# Varying a minibinder against a glycerol uptake operon antiterminator

The target is the glycerol uptake operon antiterminator from Actinomycetes.

Target sequence: MSSRPKRPIDRRLLAALADYPVMASLVSVAMADTFTATSTPLGILASVPLGDLAATVRRTVDAGKIVFVNMDSTPGLGHDPGALSYLRDIGAVGICSTRAAIVERAAGLGLLSMQKVFVTDRSNLNRSLQAIARSRPDLVQLMPAVVLRYMEQQARDLGVPYLAAGFVQGEADVVEALQHGAVGVCTSDEKLWGLRRSALRAS

Starting binder: ETVGEMLYDFKMNARNLVLYIFEFAEGEELKLKNRILEALENNDFDGFVSGLDEALSKSNSDKTKAVIRAMRKQARIVKKPVEAQ

Structure prediction before any mutation:
């Protein structure tokens, strides 16, 4: 995993998270209005239906955003190579999925990949390590954020930059996730969008 | 974020976490899993919390307990605006 070549967009992602550690998770088309108006540069379209997907990706990209699409939760979207090519062609930078096979295939099509991992016990994390070794994602999303209190070293041992997500209830939860080594936090809580890393350090 | 968006986000995350917590459930544990998922599907917050309390009492993992407590807390937060409609 550490020998994977870094692409220019990978550096843009890390630079964006260094400034704006909160990635927006959009669960509806209407949330794109808030997303495009905020300073947060990164987003995931978590459940924008297929019929609205191309227009929503185009609108956010035209506003200067960099967006992933969650292939597991997007209504109407398939998981075959055609779906991946479609997402690339409409302007998504990458995909998010729990499915290692989809994550692995995305790289062959020039998409960035985010492996989503639900972490509930030690054996689940061990299986996730095996999936990550196969899929070789650009980013990992660990759900729920609270597990980092108990599994920080195991998260760091993934060897891949990771985001925390799930039940994030304010700025204090963002700070805690970053303290446990997360490169950022993903949330649908619009009140946290646009939060600057420098504002957290000023406390 | 509308109440509908908040509810949707909660249900998607909670459903996935329950599926992973109970991935290998059999017998009585499988019955508990199904009760929790049914309560979630039907927006039965009291039934969902009650099922999580039972799961919490039976868990031997501090990590799993923390996940269950986080879901329970979030269910209570989401319940209020949903039931106010």
């Amino acid at each position: 995993m550490s020998s994977r070549p870094k692409r220019p967009i990978d550096r843009r992602l890390l630079a964006a998270l260094a400034d704006y550690p909160v990635m927006a998770s959009l669960v509806s088309v209407a949330m794109a209005d808030t997303f495009t108006a905020t300073s947060t540069p990164l987003g995931i379209l978590a459940s924008v239906p297929l019929g609205d997907l191309a227009a929503t990706v185009r609108r956010t990209v035209d506003a200067g955003k960099i967006v992933f699409v969650n292939m597991d939760s997007t209504p109407g979207l398939g998981h075959d190579p055609g779906a991946l090519s479609y997402l690339r062609d409409i302007g998504a930078v990458g995909i998010c999925s729990t499915r290692a096979a989809i994550v692995e295939r995305a790289a062959g099509l020039g998409l960035l990949s985010m492996q989503k991992v639900f972490v509930t016990d030690r054996s689940n994390l061990n299986r996730s390590l095996q999936a990550i070794a196969r899929s070789r994602p650009d980013l990992v999303q660990l759900m729920p954020a609270v597990v980092l209190r108990y599994m920080e070293q195991q998260a760091r041992d993934l060897g891949v930059p990771y985001l925390a997500a799930g039940f994030v209830q304010g700025e204090a939860d963002v700070v805690e996730a970053l303290q446990h080594g997360a490169v950022g936090v993903c949330t649908s809580d619009e009140k946290l969008w646009g939060l600057r890393r420098s504002a957290l350090r000023a406390s | 974020e509308t109440v509908g968006e908040m509810l949707y986000d909660f249900k998607m995350n909670a459903r996935n976490l329950v599926l992973y917590i109970f991935e290998f459930a059999e017998g009585e544990e499988l019955k508990l899993k199904n009760r929790i998922l049914e309560a979630l599907e039907n927006n039965d917050f009291d039934g969902f919390v009650s099922g999580l309390d039972e799961a919490l009492s039976k868990s031997n993992s501090d990590k799993t307990k923390a996940v269950i407590r986080a879901m329970r807390k979030q269910a209570r937060i989401v319940k209020k605006p949903v039931e106010a409609q």

All structures and binding effects here are computed rather than measured, however believable they look.

## Step 1: A14->L

After A14->L, the binder is predicted to bind far more loosely. Its A14, in helix 1, only grazes the target's F167, and with leucine there the complex can no longer be modelled reliably. A larger hydrophobic side chain can improve a marginal contact, but only if it has room, which this site may lack. The starting design remains the incumbent, the best design so far.

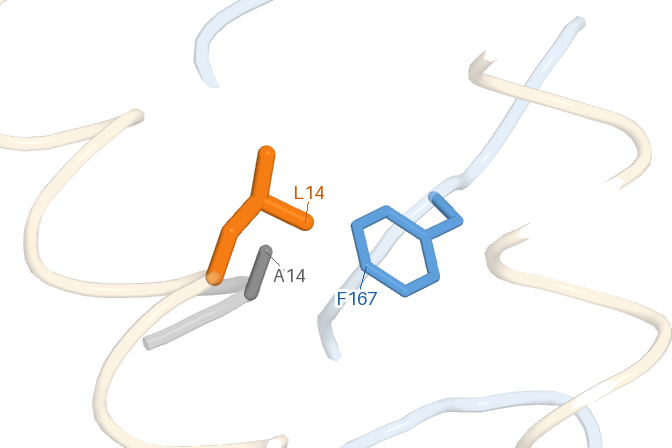
A14->L near target F167, with the variant laid onto the earlier pose, the old side chain in gray, the new one in orange and the target in blue. Here and below, any dashes link polar atoms that lie close in one sampled model; the text follows the consensus of the predictions, so the two can differ.

## Step 2: M71->Y

With M71->Y, this binder is predicted to grip the target much worse. In binder helix 4, M71 rests against the target's F167. Tyrosine instead hydrogen-bonds to the backbone of target V119 and lies against T120 and P144, and the binder sits differently. The rigid ring probably cannot fit where flexible methionine does, and its new contacts do not compensate. M71 stays.

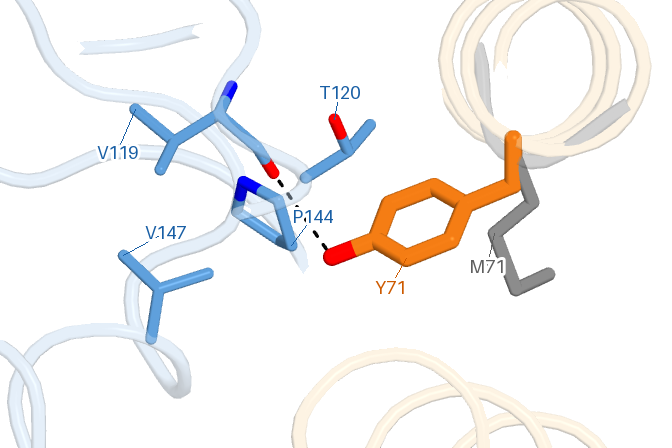
M71->Y with target V119, T120, P144 and V147, the old binder laid onto the new pose.

## Step 3: A14->V

Introducing A14->V is expected to lower binding sharply. Alanine's faint contact with target F167 gives way to a complex with no dependable arrangement. Valine is smaller than leucine, but it is still bulkier than alanine, and its branch near the backbone suits helices poorly. Crowding could explain both results, and the incumbent keeps A14.

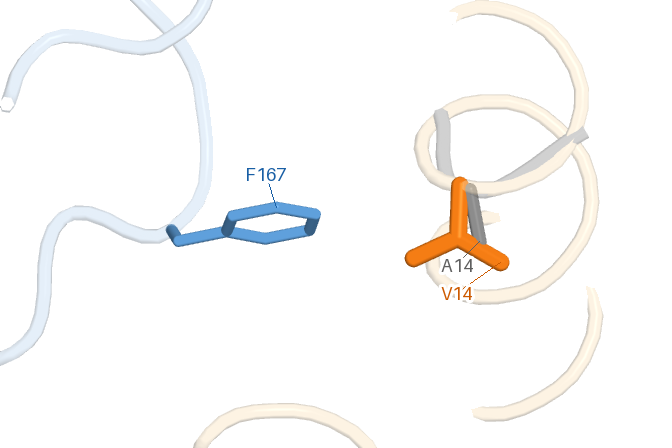
A14->V beside target F167, with the variant laid onto the earlier pose.

## Step 4: F10->I

After F10->I, the binder is predicted to bind much more weakly. Its F10, in helix 1, only brushes target F167, yet the isoleucine variant cannot be placed with confidence. So light a contact does not explain so large a loss, though the ring may help support the binder's own fold. The mutation is dropped.

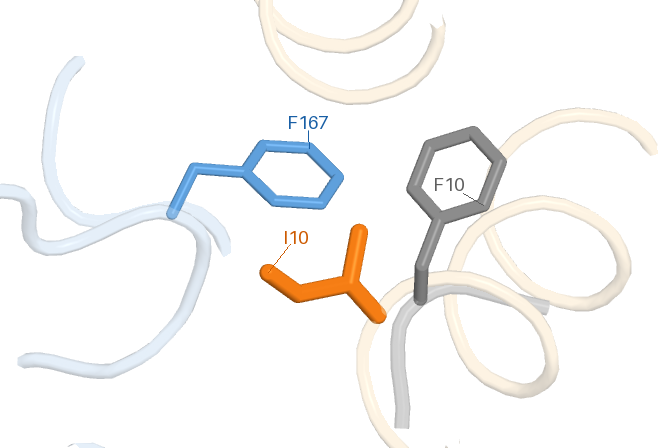
F10->I beside target F167, with the variant laid onto the earlier pose.

## Step 5: D9->L and A70->L

With D9->L and A70->L, the modelled grip on the target is far worse. Binder D9 lies against target V27 and hydrogen-bonds to S188, while binder A70 just reaches target V146 and F167. The variant has no trustworthy bound structure. Leucine cannot make aspartate's hydrogen bond, and it may crowd position 70, but neither mutation can be blamed separately. Both are discarded.

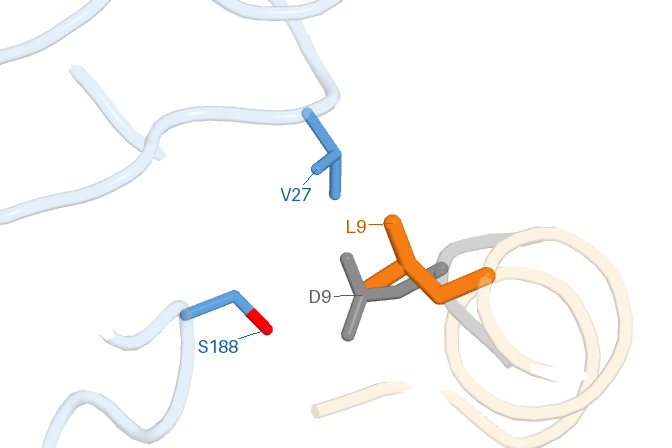
D9->L with target V27 and S188.

## Step 6: S61->D

Introducing S61->D is predicted to raise binding to the target. Binder S61, in the loop before helix 4, has no lasting target contact, whereas aspartate lightly touches target T120 and D121. These contacts hardly explain the gain, especially as D121 is also negative. Aspartate often stabilizes the start of a helix, which may help here. The D61 variant becomes the incumbent.

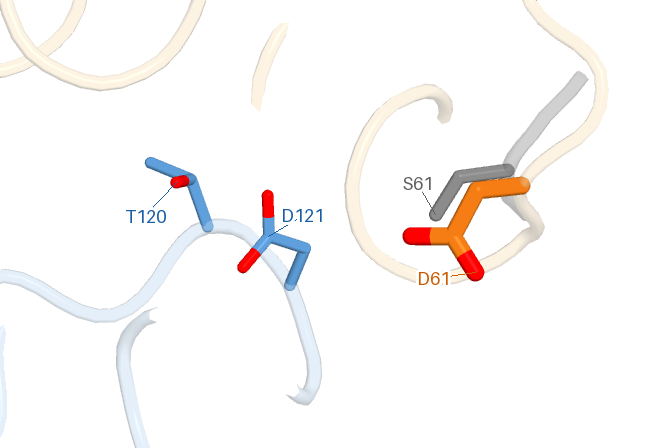
S61->D with target T120 and D121.

## Step 7: N16->Y and K73->S

After N16->Y and K73->S, the binder is expected to bind far more loosely. In the incumbent, N16 sits against target F118, and K73 touches and hydrogen-bonds to target Q169. No convincing placement emerges for the variant. Tyrosine may be too large beside F118, or serine too short to reach Q169, and the pairing leaves this unresolved. Neither is kept.

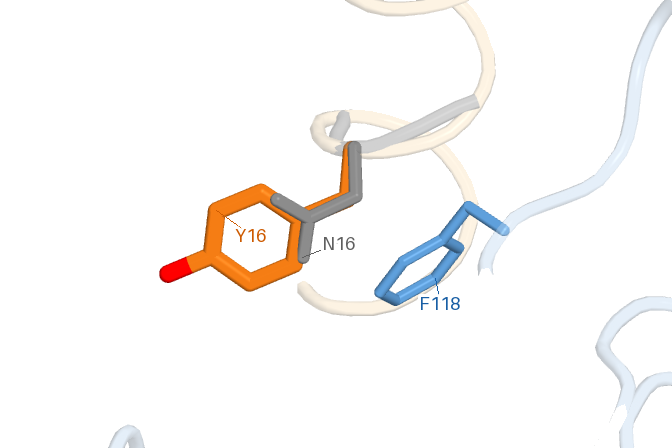
N16->Y beside target F118, with the variant laid onto the earlier pose.

## Step 8: A14->L

With A14->L, now alongside D61, this binder is predicted to grip the target far worse. As in step 1, alanine's glancing contact with target F167 is exchanged for an uncertain binding mode. The improved loop does not appear to offset the extra bulk in helix 1, so the incumbent stands.

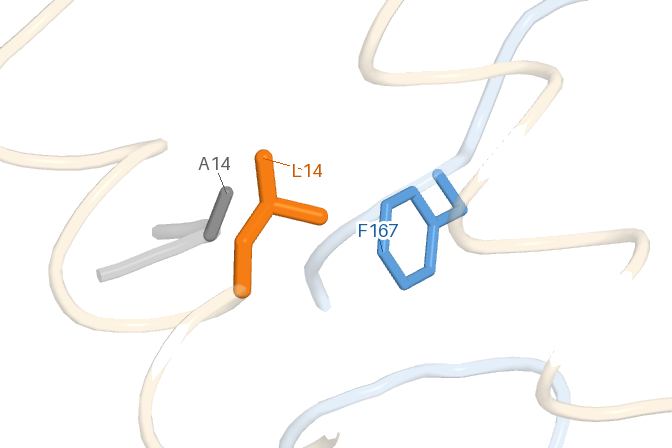
A14->L next to target F167.

## Step 9: V67->A

Introducing V67->A is expected to lower binding greatly. In binder helix 4, V67 presses against the ring of target P144, and the alanine variant finds no reliable position on the target. Removing two methyl groups probably leaves a gap in a hydrophobic patch, so trimming a side chain can be costly too. V67 is retained.

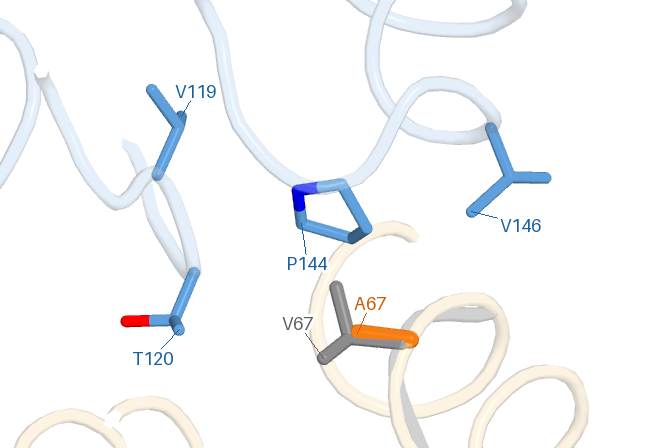
V67->A with target V119, T120, P144 and V146, the variant laid onto the earlier pose.

## Step 10: E1->M

After E1->M, the binder is predicted to bind tighter. Its N-terminal glutamate hydrogen-bonds to target S188 and touches E190, but lies close to the target's negative D189. Methionine keeps a backbone hydrogen bond to E190 and settles against target M31, S188 and E190. Relief of repulsion and added nonpolar contact plausibly outweigh the lost bond to S188. Elsewhere, binder D61 gains a hydrogen bond to the backbone of target R122. M1 joins D61 in the incumbent.

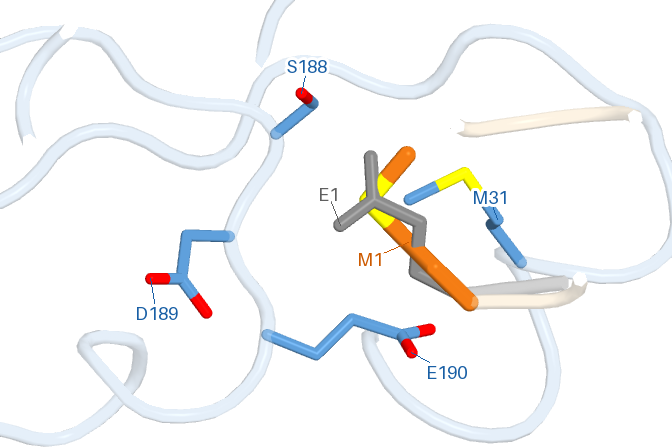
E1->M with target M31, S188, D189 and E190.

## Step 11: D61->N

With D61->N, the computed grip on the target is worse. Binder D61 leans on target D121 and hydrogen-bonds to the backbone of R122, while asparagine merely skims D121. Binder F24 also loses target R127, and binder K63 trades target D121 for M151. Since the two side chains are similar in size, the charged one's greater strength as a hydrogen-bond acceptor may be what matters. D61 stays.

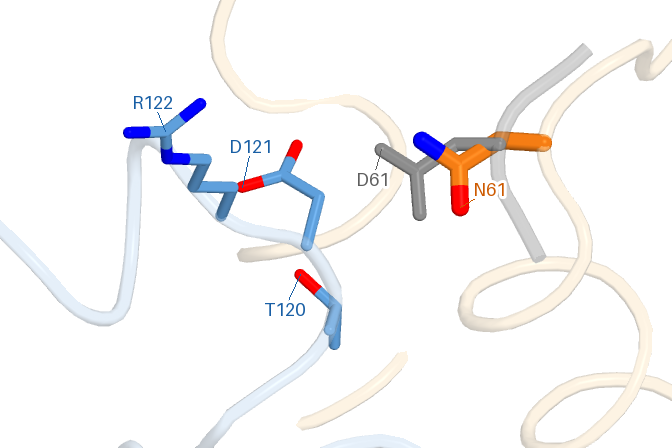
D61->N with target T120, D121 and R122.

## Step 12: N13->I and K63->I

Introducing N13->I and K63->I is predicted to raise binding. At binder position 13, in helix 1, isoleucine meets target M143 and F167 just as asparagine does, but is a closer chemical match for these nonpolar partners. In helix 4, binder K63 contacts target D121, L125 and Y150, whereas I63 keeps Y150 and lies along the target from V119 to R122.

Nearby, binder D62 gains a salt bridge with target R122, although binder D61 comes close to the like charge of target D121. Binder A66 and V67 lose target V146 and T120, respectively. This step alone cannot divide the credit, and both mutations enter the incumbent.

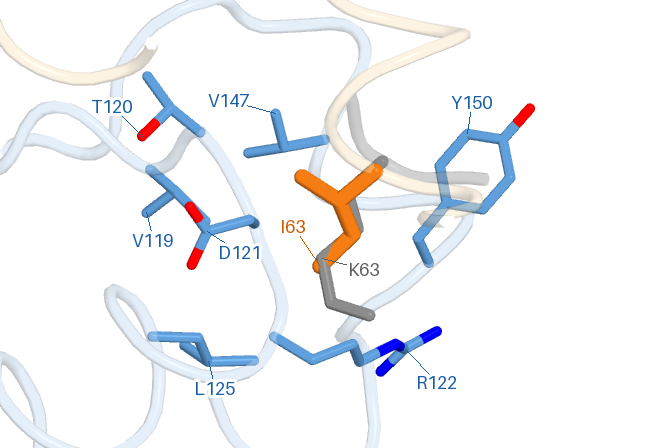
K63->I with target V119 through R122, L125, V147 and Y150.

## Step 13: I77->E

After I77->E, the binder is predicted to bind about as before. Late in binder helix 4, I77 rests on target Q169, which glutamate scarcely reaches. Binder F24 also loses its contact with target R127. Neither contact seems decisive here, and the incumbent keeps I77.

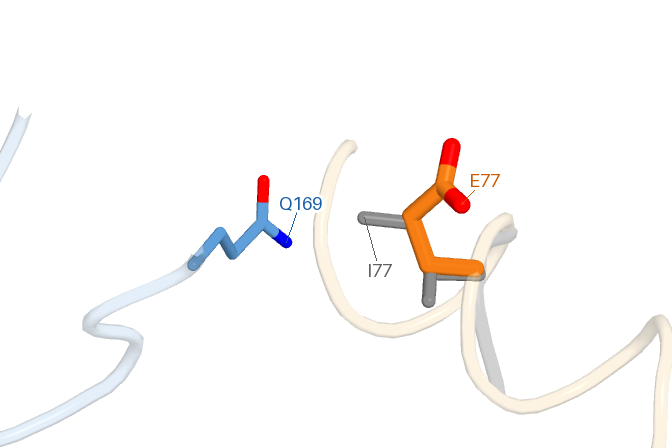
I77->E beside target Q169.

## Step 14: D9->Q

With D9->Q, this binder is expected to grip the target about the same. Glutamine gives up aspartate's contact with target V27 but preserves the hydrogen bond to S188, and binder M1 picks up contact with target M31. This suggests that position 9 needs no negative charge when a neutral side chain can make the bond. With nothing gained, D9 remains.

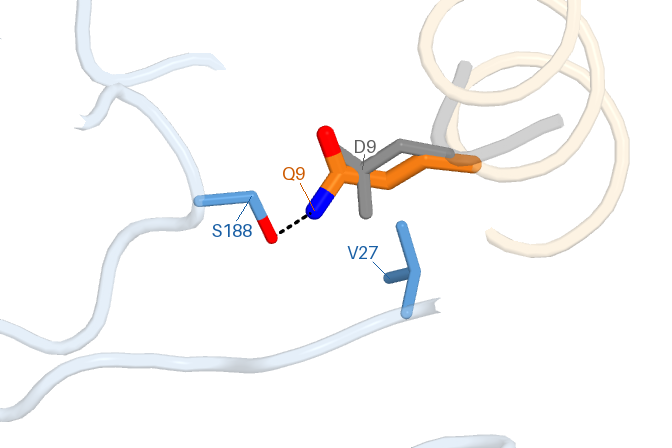
D9->Q with target V27 and S188.

## Step 15: D62->L

Introducing D62->L is predicted to leave binding essentially intact. At the start of binder helix 4, D62 forms a salt bridge with target R122 and touches Y150. Leucine retains only Y150, but binder D61 is no longer close to the like charge of target D121. These effects may cancel, or the salt bridge may be worth little. The incumbent is unchanged.

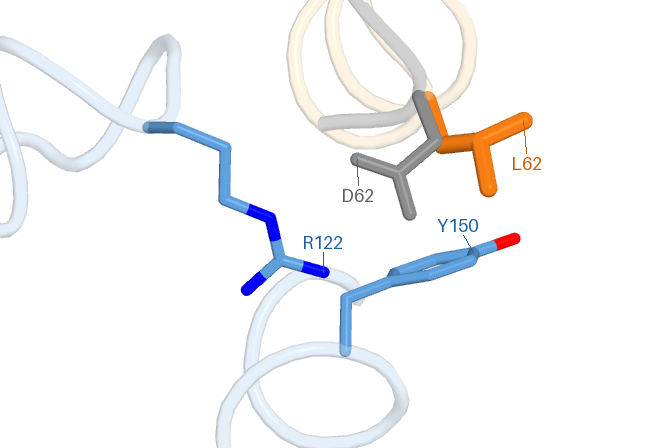
D62->L with target R122 and Y150.

## Step 16: I63->K

After I63->K, the binder is expected to bind more loosely. Lysine still reaches target D121, R122 and Y150, but loses isoleucine's contacts with V119 and T120. Target R122 also loses its backbone hydrogen bond with binder D61 and its salt bridge with binder D62, though binder V67 regains target T120. Because the binder still carries I13, this reversal isolates a benefit of I63. A compact, uncharged side chain probably fits better beside the positive R122, and I63 stays.

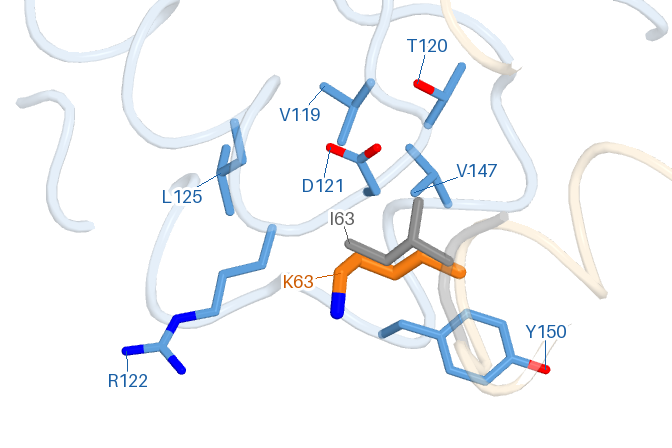
I63->K with target V119 through R122, L125, V147 and Y150.

## The resulting design

The best design overall carries E1->M, N13->I, S61->D and K63->I. It is predicted to bind far better than the starting design, and its interface is modelled with confidence.

Final binder: MTVGEMLYDFKMIARNLVLYIFEFAEGEELKLKNRILEALENNDFDGFVSGLDEALSKSNDDITKAVIRAMRKQARIVKKPVEAQ

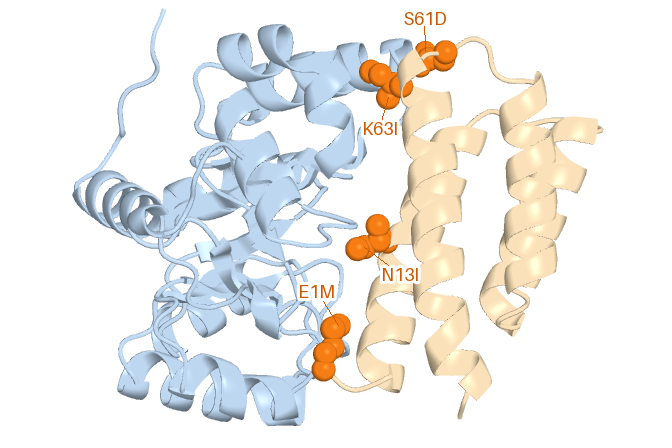
The whole final complex, with the target in pale blue, the binder in pale orange and the side chains that differ from the start as orange spheres.

## What this target wants from a binder

The predictions favor closely fitted, mostly nonpolar side chains from helices 1 and 4 over the target's F118, M143, P144 and F167. Binder F10, I13, L17, V67 and M71 cover this patch. The comparisons support an aromatic ring at 10, valine's bulk at 67, flexible methionine at 71 and a small alanine at 14. I13 suits its surroundings, but its separate contribution is unknown.

Along target V119 to R122, the models prefer aspartate at binder position 61 and a compact hydrophobic residue at 63. Near the target's acidic D189 and E190, they prefer neutral methionine at binder position 1, while either aspartate or glutamine at 9 can hydrogen-bond to target S188. Binder positions 62 and 77 each tolerate the one replacement tried.

The predictions argue against enlarging binder position 14, shrinking 67, or placing isoleucine at 10 or tyrosine at 71. They also disfavor glutamate at 1 and lysine at 63, each near a like charge on the target. Binder D61 suggests, however, that such a neighbor can be acceptable when the side chain brings other benefits.